Side-chain changes in a nanobody against a sigma factor domain protein

The target is the RNA polymerase sigma factor 70 region 4 type 2 domain-containing protein from Eubacteriales.

Target sequence: MTLADAIALAHRGETEGLTCLFEHTAPNIWMMAAVLGCPYIGTAVTQIYRRAWNEVSSLRSPSDLRVWIGRIAFDELLRQPEDIGRNIPALSGDSAEAYRVISGLPRQERTALLLLCGDGCSAPQAAEILSQPDIEIKRAMRRARQTIAAHMKQVGCTKTCNTAWLIAVLEEMRHVQADAAATELEQVLTCVQTGAEYREAEPSVQMEEPVPQMEDTQEKSGFFQKWFRSRRFG

Starting nanobody, numbered sequentially along the chain: QLQLVESGGGLVQAGGSMRLSCAASGSISKRVMGWHRQAPGKQRELVAAIPGTLLEYWDSVKGRFTISRDNTKNTVYLQMNSLKVEDTAVYYCARLGLFKSMRDYWGQGTQVTVSS

Co-folded model of the target and the binder:
Amino acid sequence: MTLADAIALAHRGETEGLTCLFEHTAPNIWMMAAVLGCPYIGTAVTQIYRRAWNEVSSLRSPSDLRVWIGRIAFDELLRQPEDIGRNIPALSGDSAEAYRVISGLPRQERTALLLLCGDGCSAPQAAEILSQPDIEIKRAMRRARQTIAAHMKQVGCTKTCNTAWLIAVLEEMRHVQADAAATELEQVLTCVQTGAEYREAEPSVQMEEPVPQMEDTQEKSGFFQKWFRSRRFG
Amino acid sequence: QLQLVESGGGLVQAGGSMRLSCAASGSISKRVMGWHRQAPGKQRELVAAIPGTLLEYWDSVKGRFTISRDNTKNTVYLQMNSLKVEDTAVYYCARLGLFKSMRDYWGQGTQVTVSS
């Protein structure tokens, strides 16, 4: 299904259209929510896609998708309080060090980095998403890159911390977080489709009751089996 | 960036066995890994994957092929038994995205040729 087909289906109210748009955008929005320190990512992403679904008639073409979903996402995410330590991704090596310095950046700098390197926005697109001057986004990105490069040099990284490197780091973060949050992302989609309320998992603490593993394993198995069959070619 | 290098391909007679290896330049622990193949003039197709802790196989290779990984060596394997001429293809190791917007990472491929 092309994005153009998905938009046409979504305009007709068909949930297959929503599912396709979600699959193309939600993993990146999830990663961006985590980097912005959103304390309850599943709840926030559910609200983002409920607004997106209610406003889908204003999405006219695939080329508008990035700015269109970005406006909705950042309007929600930038209203959230920050809890950087709550959603730490399971990264290793240079990517873990990059995450440490990125998570410590001012919010304006994290936002610029996420849009320009994480989402692939041009500076004009990011400016449109944030309703901010293009120059302020470029300045925030420059400051972010300088801070990251200095930190990585200090910890012994020999790689050049250029734009291509930052894109690769954020791609790894997106993969790691999407892998860990696959069932949470499926719950978001279900909640948007059905109107049900998203239920946050209890924070994992050593003294809390464990979640029953047999049903979690069965749910994860069904998701991965559907995923595998969808990937037959390509 | 993550690099994947396949090895172990070559020529084998029908009914024979072969083991492919895929060395990764970084951790593959808990990552979604898979093997694809592309016969001449055909689309590249997914034949086996390790999504999470599960093993998934395409029907044409189920029971004959086994995918596994060794996280300490950052290596993925494809054991192929009871090989048929139609298994002749270039085999690719991949790290796969769970969602359509996520990039896949590919090896360069290794040729497997099954002679009758």

Every structure and binding outcome here comes from computation, and none has been measured.

True or false: K30->R, A49->E and F99->L would cost the binder some binding. True, a loss is predicted, and the starting design remains the current lead. Its A49 rests against target F228, and its F99 against target P27, A178 and L185. The variant cannot be placed reliably, but a charge beside an aromatic ring and a smaller side chain at 99 could both hurt.

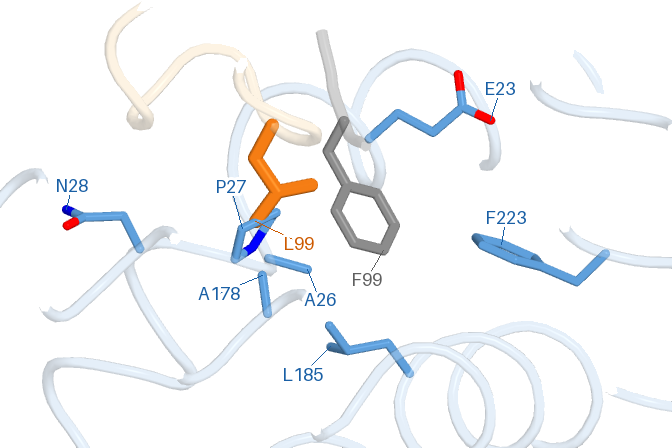
F99->L is overlaid on the earlier pose, with the old side chain gray, the new one orange, and target residues including P27, A178 and L185 blue. Here and below, any dashes link polar atoms that lie close in one sampled model; some don't hold up in repeat predictions, and the text doesn't count them.

Do R31->T, F99->H and R103->Q reduce affinity? Yes, predicted affinity seems to decrease. The changes remove the arginine that pairs with target E172 and put a polar ring where F99 meets a largely hydrophobic patch. Without a dependable model of the complex, the blame cannot be divided.

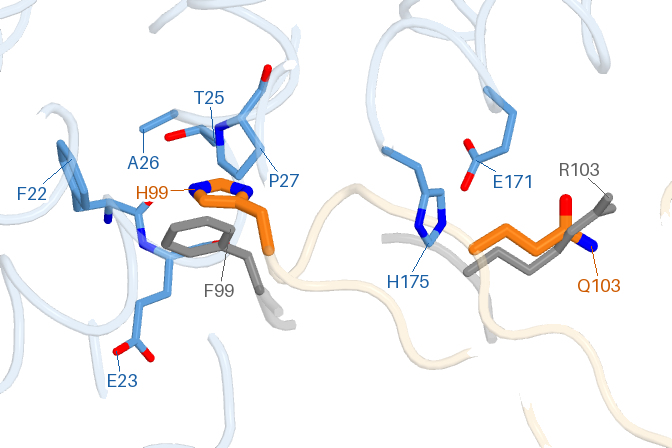
F99->H and R103->Q are overlaid on the earlier pose near target E23, P27, E171 and H175.

Can you tell me whether binding gets worse or better with Y57->V, M102->V and R103->N? Worse, the prediction suggests, with no clear binding arrangement. The binder's M102 reaches target P27, H175 and A178, and a short, branched valine may not span that distance.

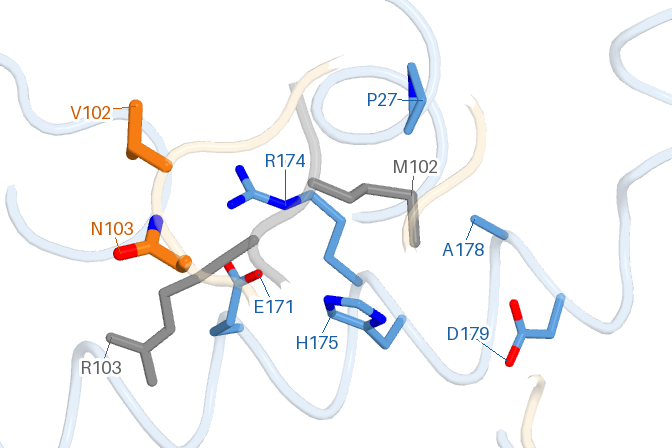
M102->V and R103->N are overlaid on the earlier pose near target P27, H175 and A178.

Might the variant with L96->W and G97->L bind more poorly? Yes, poorer binding is expected. In the current lead, L96 touches target W227, while the backbone of G97 hydrogen-bonds to target W227 and R231. Added bulk could crowd this close approach, though the variant's placement is too uncertain to show it.

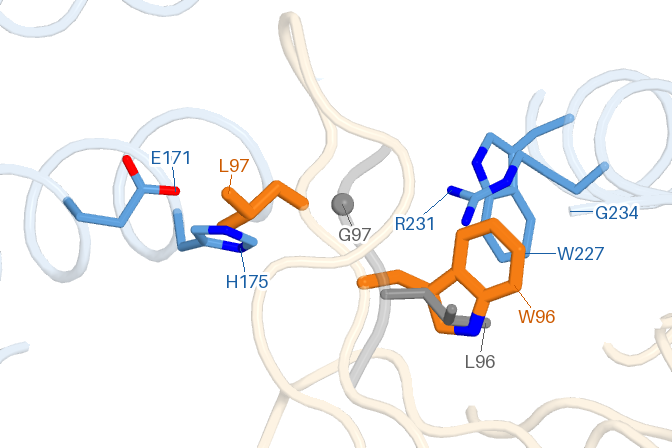
L96->W and G97->L are overlaid on the earlier pose near target W227 and R231.

True or false: E56->H, S101->L and R103->H would weaken binding. True, according to the prediction, which offers no trustworthy structure. The binder's S101 hydrogen-bonds to the backbone of target H24, which a leucine side chain cannot do. Replacing E56, which lies against target Q225 and F228, may also contribute.

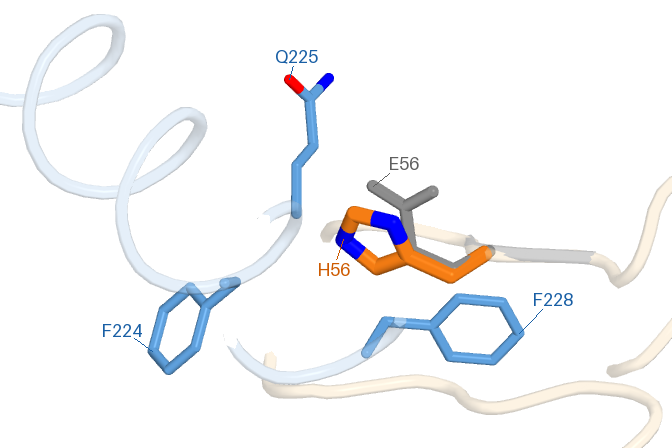
E56->H is overlaid on the earlier pose near target F224, Q225 and F228.

Do P51->W, Y57->W and L96->I reduce affinity? No, computed affinity seems steady, and the changes are not kept. The binder's P51 touches target F224 and W227, whereas W51 reaches target T183, E186, F223 and F224. The binder shifts, and its R31 and R95 lose their salt bridges to target E172, so new packing may just offset lost charge pairing.

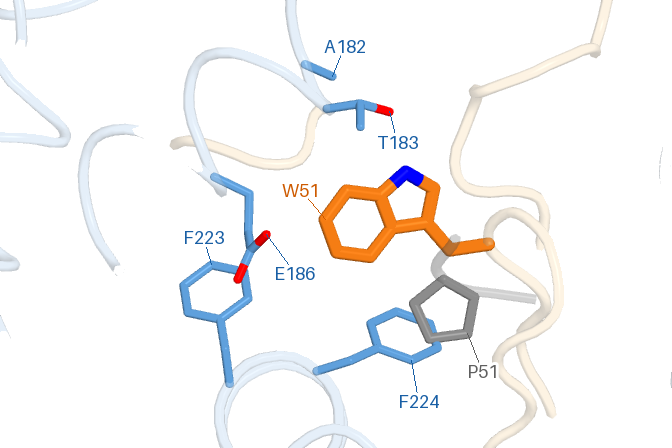
P51->W appears near target T183, E186, F223 and F224, with the old binder overlaid on the new pose.

Is binding worse or better with W58->D, G97->A and M102->L? Most likely neither, by prediction, so the current lead stands. Binder position 58 trades packing against target F228 for a salt bridge with target R232. A97 keeps the glycine's backbone hydrogen bonds, and L102 still touches target P27 and H175, suggesting that both are reasonable substitutes.

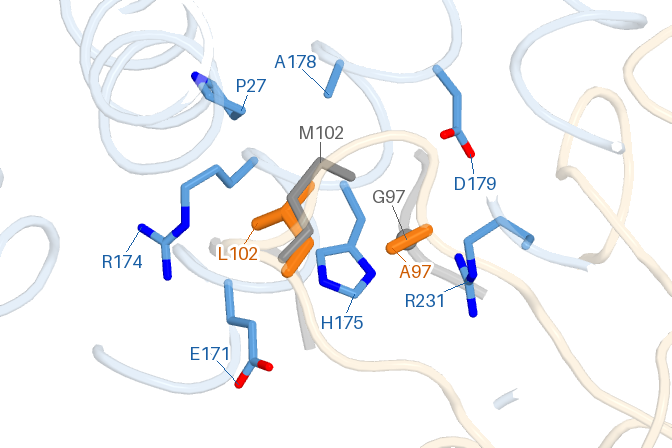
M102->L and G97->A are shown with target P27, R174, H175 and R231.

Might L54->K, F99->W and K100->P give poorer binding? No; this variant is predicted to bind better and becomes the current lead. Tryptophan at 99 exchanges contact with target A178 for target F223. P100 gives up the lysine's salt bridge to target E23 but rests against it and H24, while K54 only grazes target F224, which leucine packed against. Proline may help by stiffening the CDR3 loop, although its effect is not isolated.

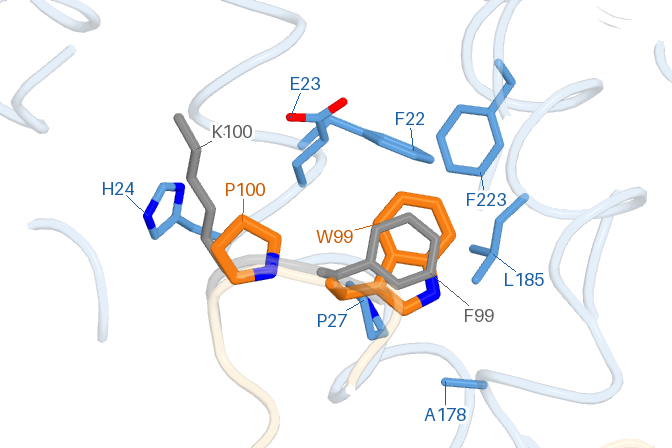
F99->W and K100->P are shown with target E23, H24, P27, L185 and F223.

True or false: L55->I, Y57->V and R103->I would cost some binding. True, and the predicted loss is large, leaving no credible complex. In the current lead, L55 and Y57 have little contact with the target, but R103 forms a salt bridge with target E171. Losing that charge is a plausible cause, though the other changes could disturb the binder's own fold.

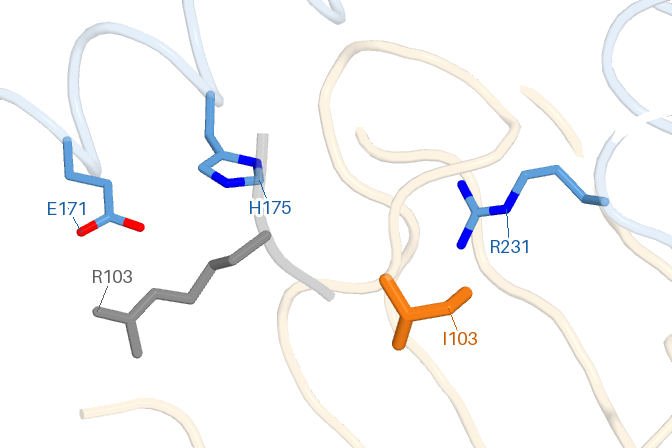
R103->I is overlaid on the earlier pose near target E171, H175 and R231.

Do K54->L, G97->A and W99->F reduce affinity? No, predicted affinity seems to increase, and this variant becomes the current lead. F99 regains target A178 while keeping F223, L54 settles against target K220, and A97 preserves the backbone bonds to target W227 and R231. With 54 and 99 restored, only A97 and P100 differ from the start, so that pair together accounts for the predicted gain over it.

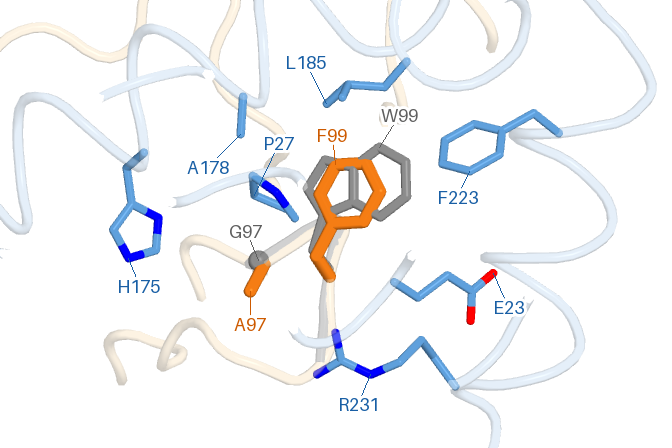
W99->F and G97->A are shown with target P27, A178, L185, F223 and R231.

Can you tell me whether R95->N, P100->N and D104->Y make binding worse or better? Much worse, the computation indicates. The binder loses the charges that pair R95 with target E172 and D104 with target R231, along with the proline's rigidity. No reliable structure emerges to show which matters most.

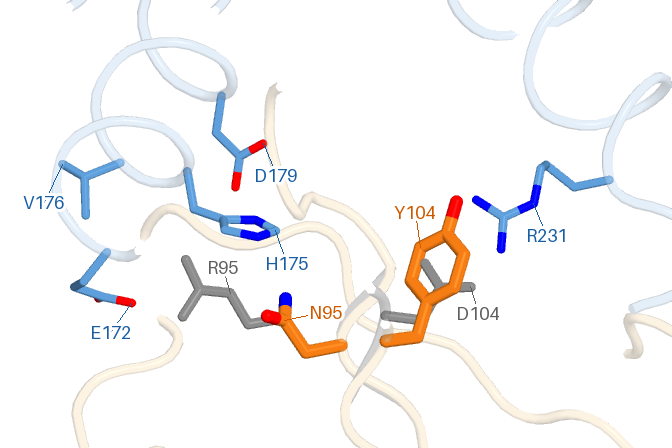
R95->N and D104->Y are overlaid on the earlier pose near target E172, H175 and R231.

Might the variant with K30->T, P51->L and W58->D bind more poorly? Yes, far poorer binding is expected, and its placement is uncertain. The binder's P51 lies against target F224 and W227, and its W58 against target F228, R229 and R232. Yet aspartate at 58 and a larger residue at 51 were each tolerated in other company, so these contacts alone do not explain the drop.

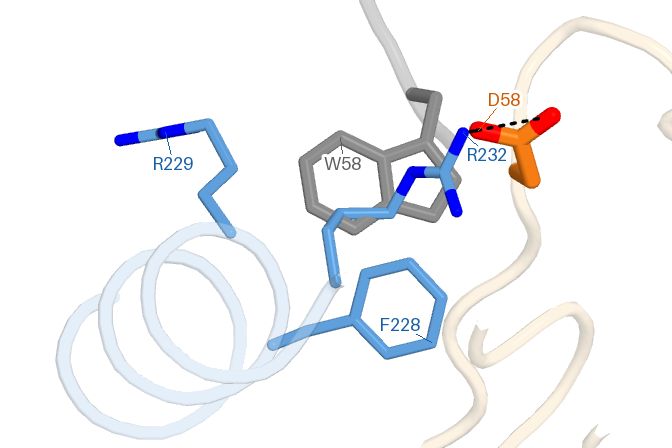
W58->D is shown with target F228, R229 and R232.

True or false: R95->L, L98->M and F99->G would sacrifice binding. True, a great deal of it in the prediction. Glycine removes the entire ring that meets target P27, A178, L185 and F223, and leucine at 95 cannot pair with target E172. With no dependable structure, an uncovered hydrophobic patch is a reasonable but unconfirmed explanation.

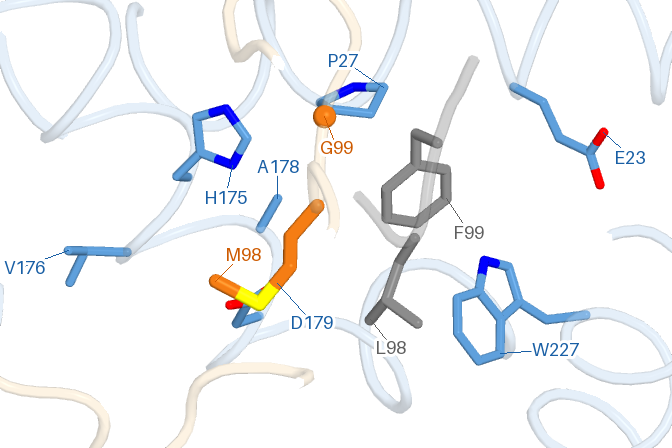
L98->M and F99->G are overlaid on the earlier pose near target P27, A178 and W227.

Do E56->I, Y57->W and A97->I reduce affinity? Yes, predicted affinity falls sharply, and the binder finds no convincing position. Its backbone at 97 bonds to target W227 and R231 with either glycine or alanine. Leucine and now isoleucine there both accompany losses, which suggests limited room, although neither is tested alone.

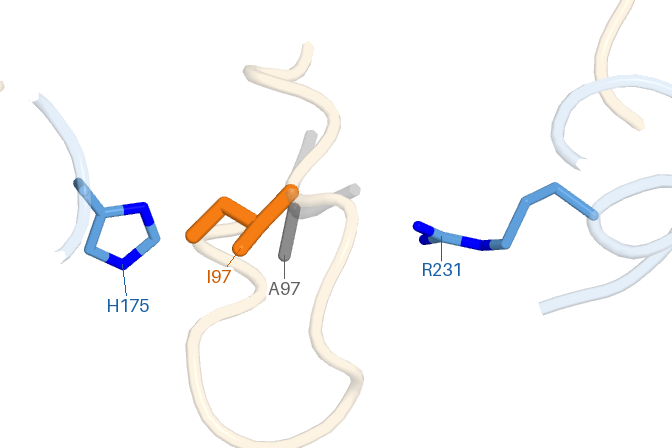
A97->I is overlaid on the earlier pose near target H175 and R231.

Does binding get worse or better with K30->R, W58->E and R103->H? Far worse, by prediction, and the resulting geometry is unreliable. Histidine is shorter than arginine and mostly uncharged, so it probably cannot maintain the salt bridge to target E171. Glutamate at 58 also removes a broad ring from target F228, though the mixed results with aspartate caution against blaming that alone.

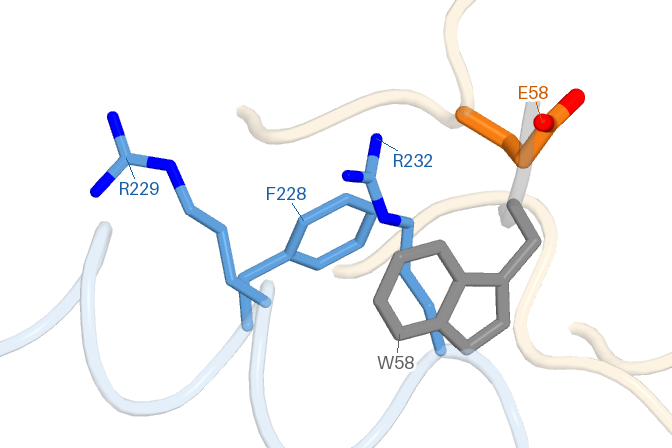
W58->E is shown with target F228, R229 and R232.

Might T53->D and E56->Y give poorer binding? No; better binding is expected, and both changes pass into the current lead. Binder position 53 makes no lasting target contact before or after. E56 touches only target F228, whereas Y56 lies against target F224, Q225 and F228. An aromatic ring on this aromatic surface is the likelier explanation, but D53 may contribute indirectly.

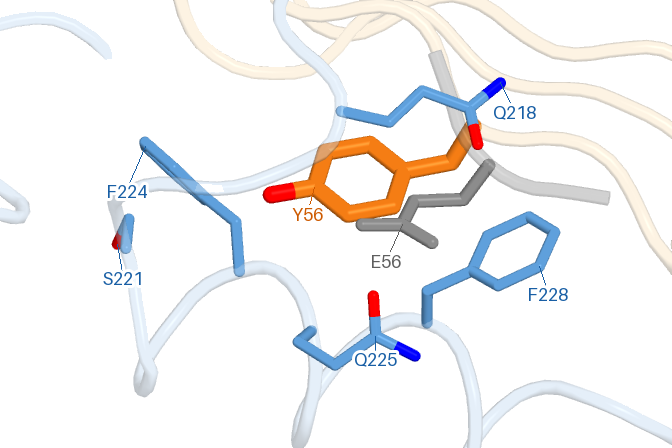
E56->Y is shown with target F224, Q225 and F228.

True or false: S27->T and Y105->H would cost some binding. False; predicted binding is retained, and the current lead stays. Either residue at binder position 27 merely brushes target S92. H105 loses the tyrosine's hydrogen bond to target E171 and most of its contact with target H175, suggesting that these interactions add little.

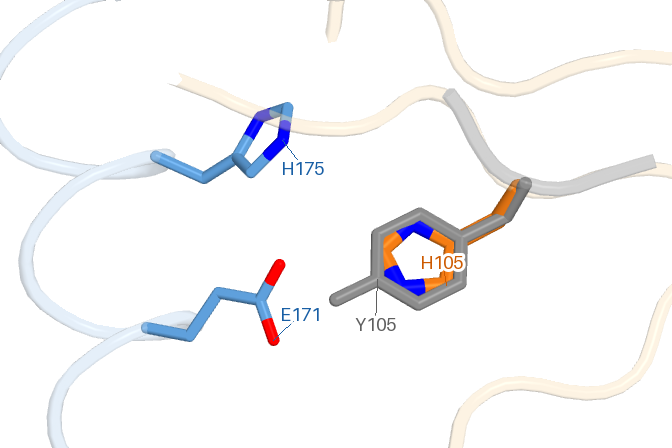
Y105->H is shown with target E171 and H175.

The best design overall carries T53->D, E56->Y, G97->A and K100->P. Its predicted binding is far better than that of the start, and its interface is modelled with moderate confidence.

Final sequence: QLQLVESGGGLVQAGGSMRLSCAASGSISKRVMGWHRQAPGKQRELVAAIPGDLLYYWDSVKGRFTISRDNTKNTVYLQMNSLKVEDTAVYYCARLALFPSMRDYWGQGTQVTVSS

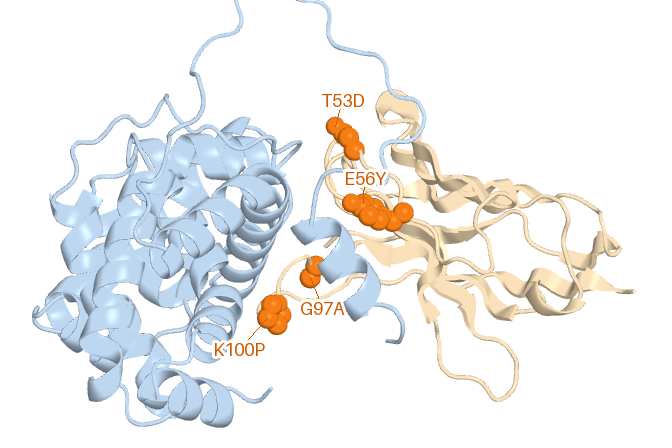
The whole final complex shows the target in pale blue and the binder in pale orange, with side chains that differ from the start as orange spheres.

What, then, does this target want from a binder? The predictions favor hydrophobic cover for the target helix bearing F223, F224, W227 and F228, supplied by the binder's L46, A49, P51, L54, Y56, W58, L96 and L98. In CDR3, they favor a small residue at 97, proline at 100, and a large hydrophobic ring at 99 facing target P27 and L185. Methionine or leucine appears to suit binder position 102.

Around this packing, the best design matches charges, pairing binder R31 and R95 with target E172, binder R103 with target E171, and binder D104 with target R231. The predictions disfavor variants that put bulk at 97, a smaller or polar residue at 99 or a charge at 49, and those that replace R95, R103 or D104. Because every variant combines changes, these preferences are inferences from the series as a whole.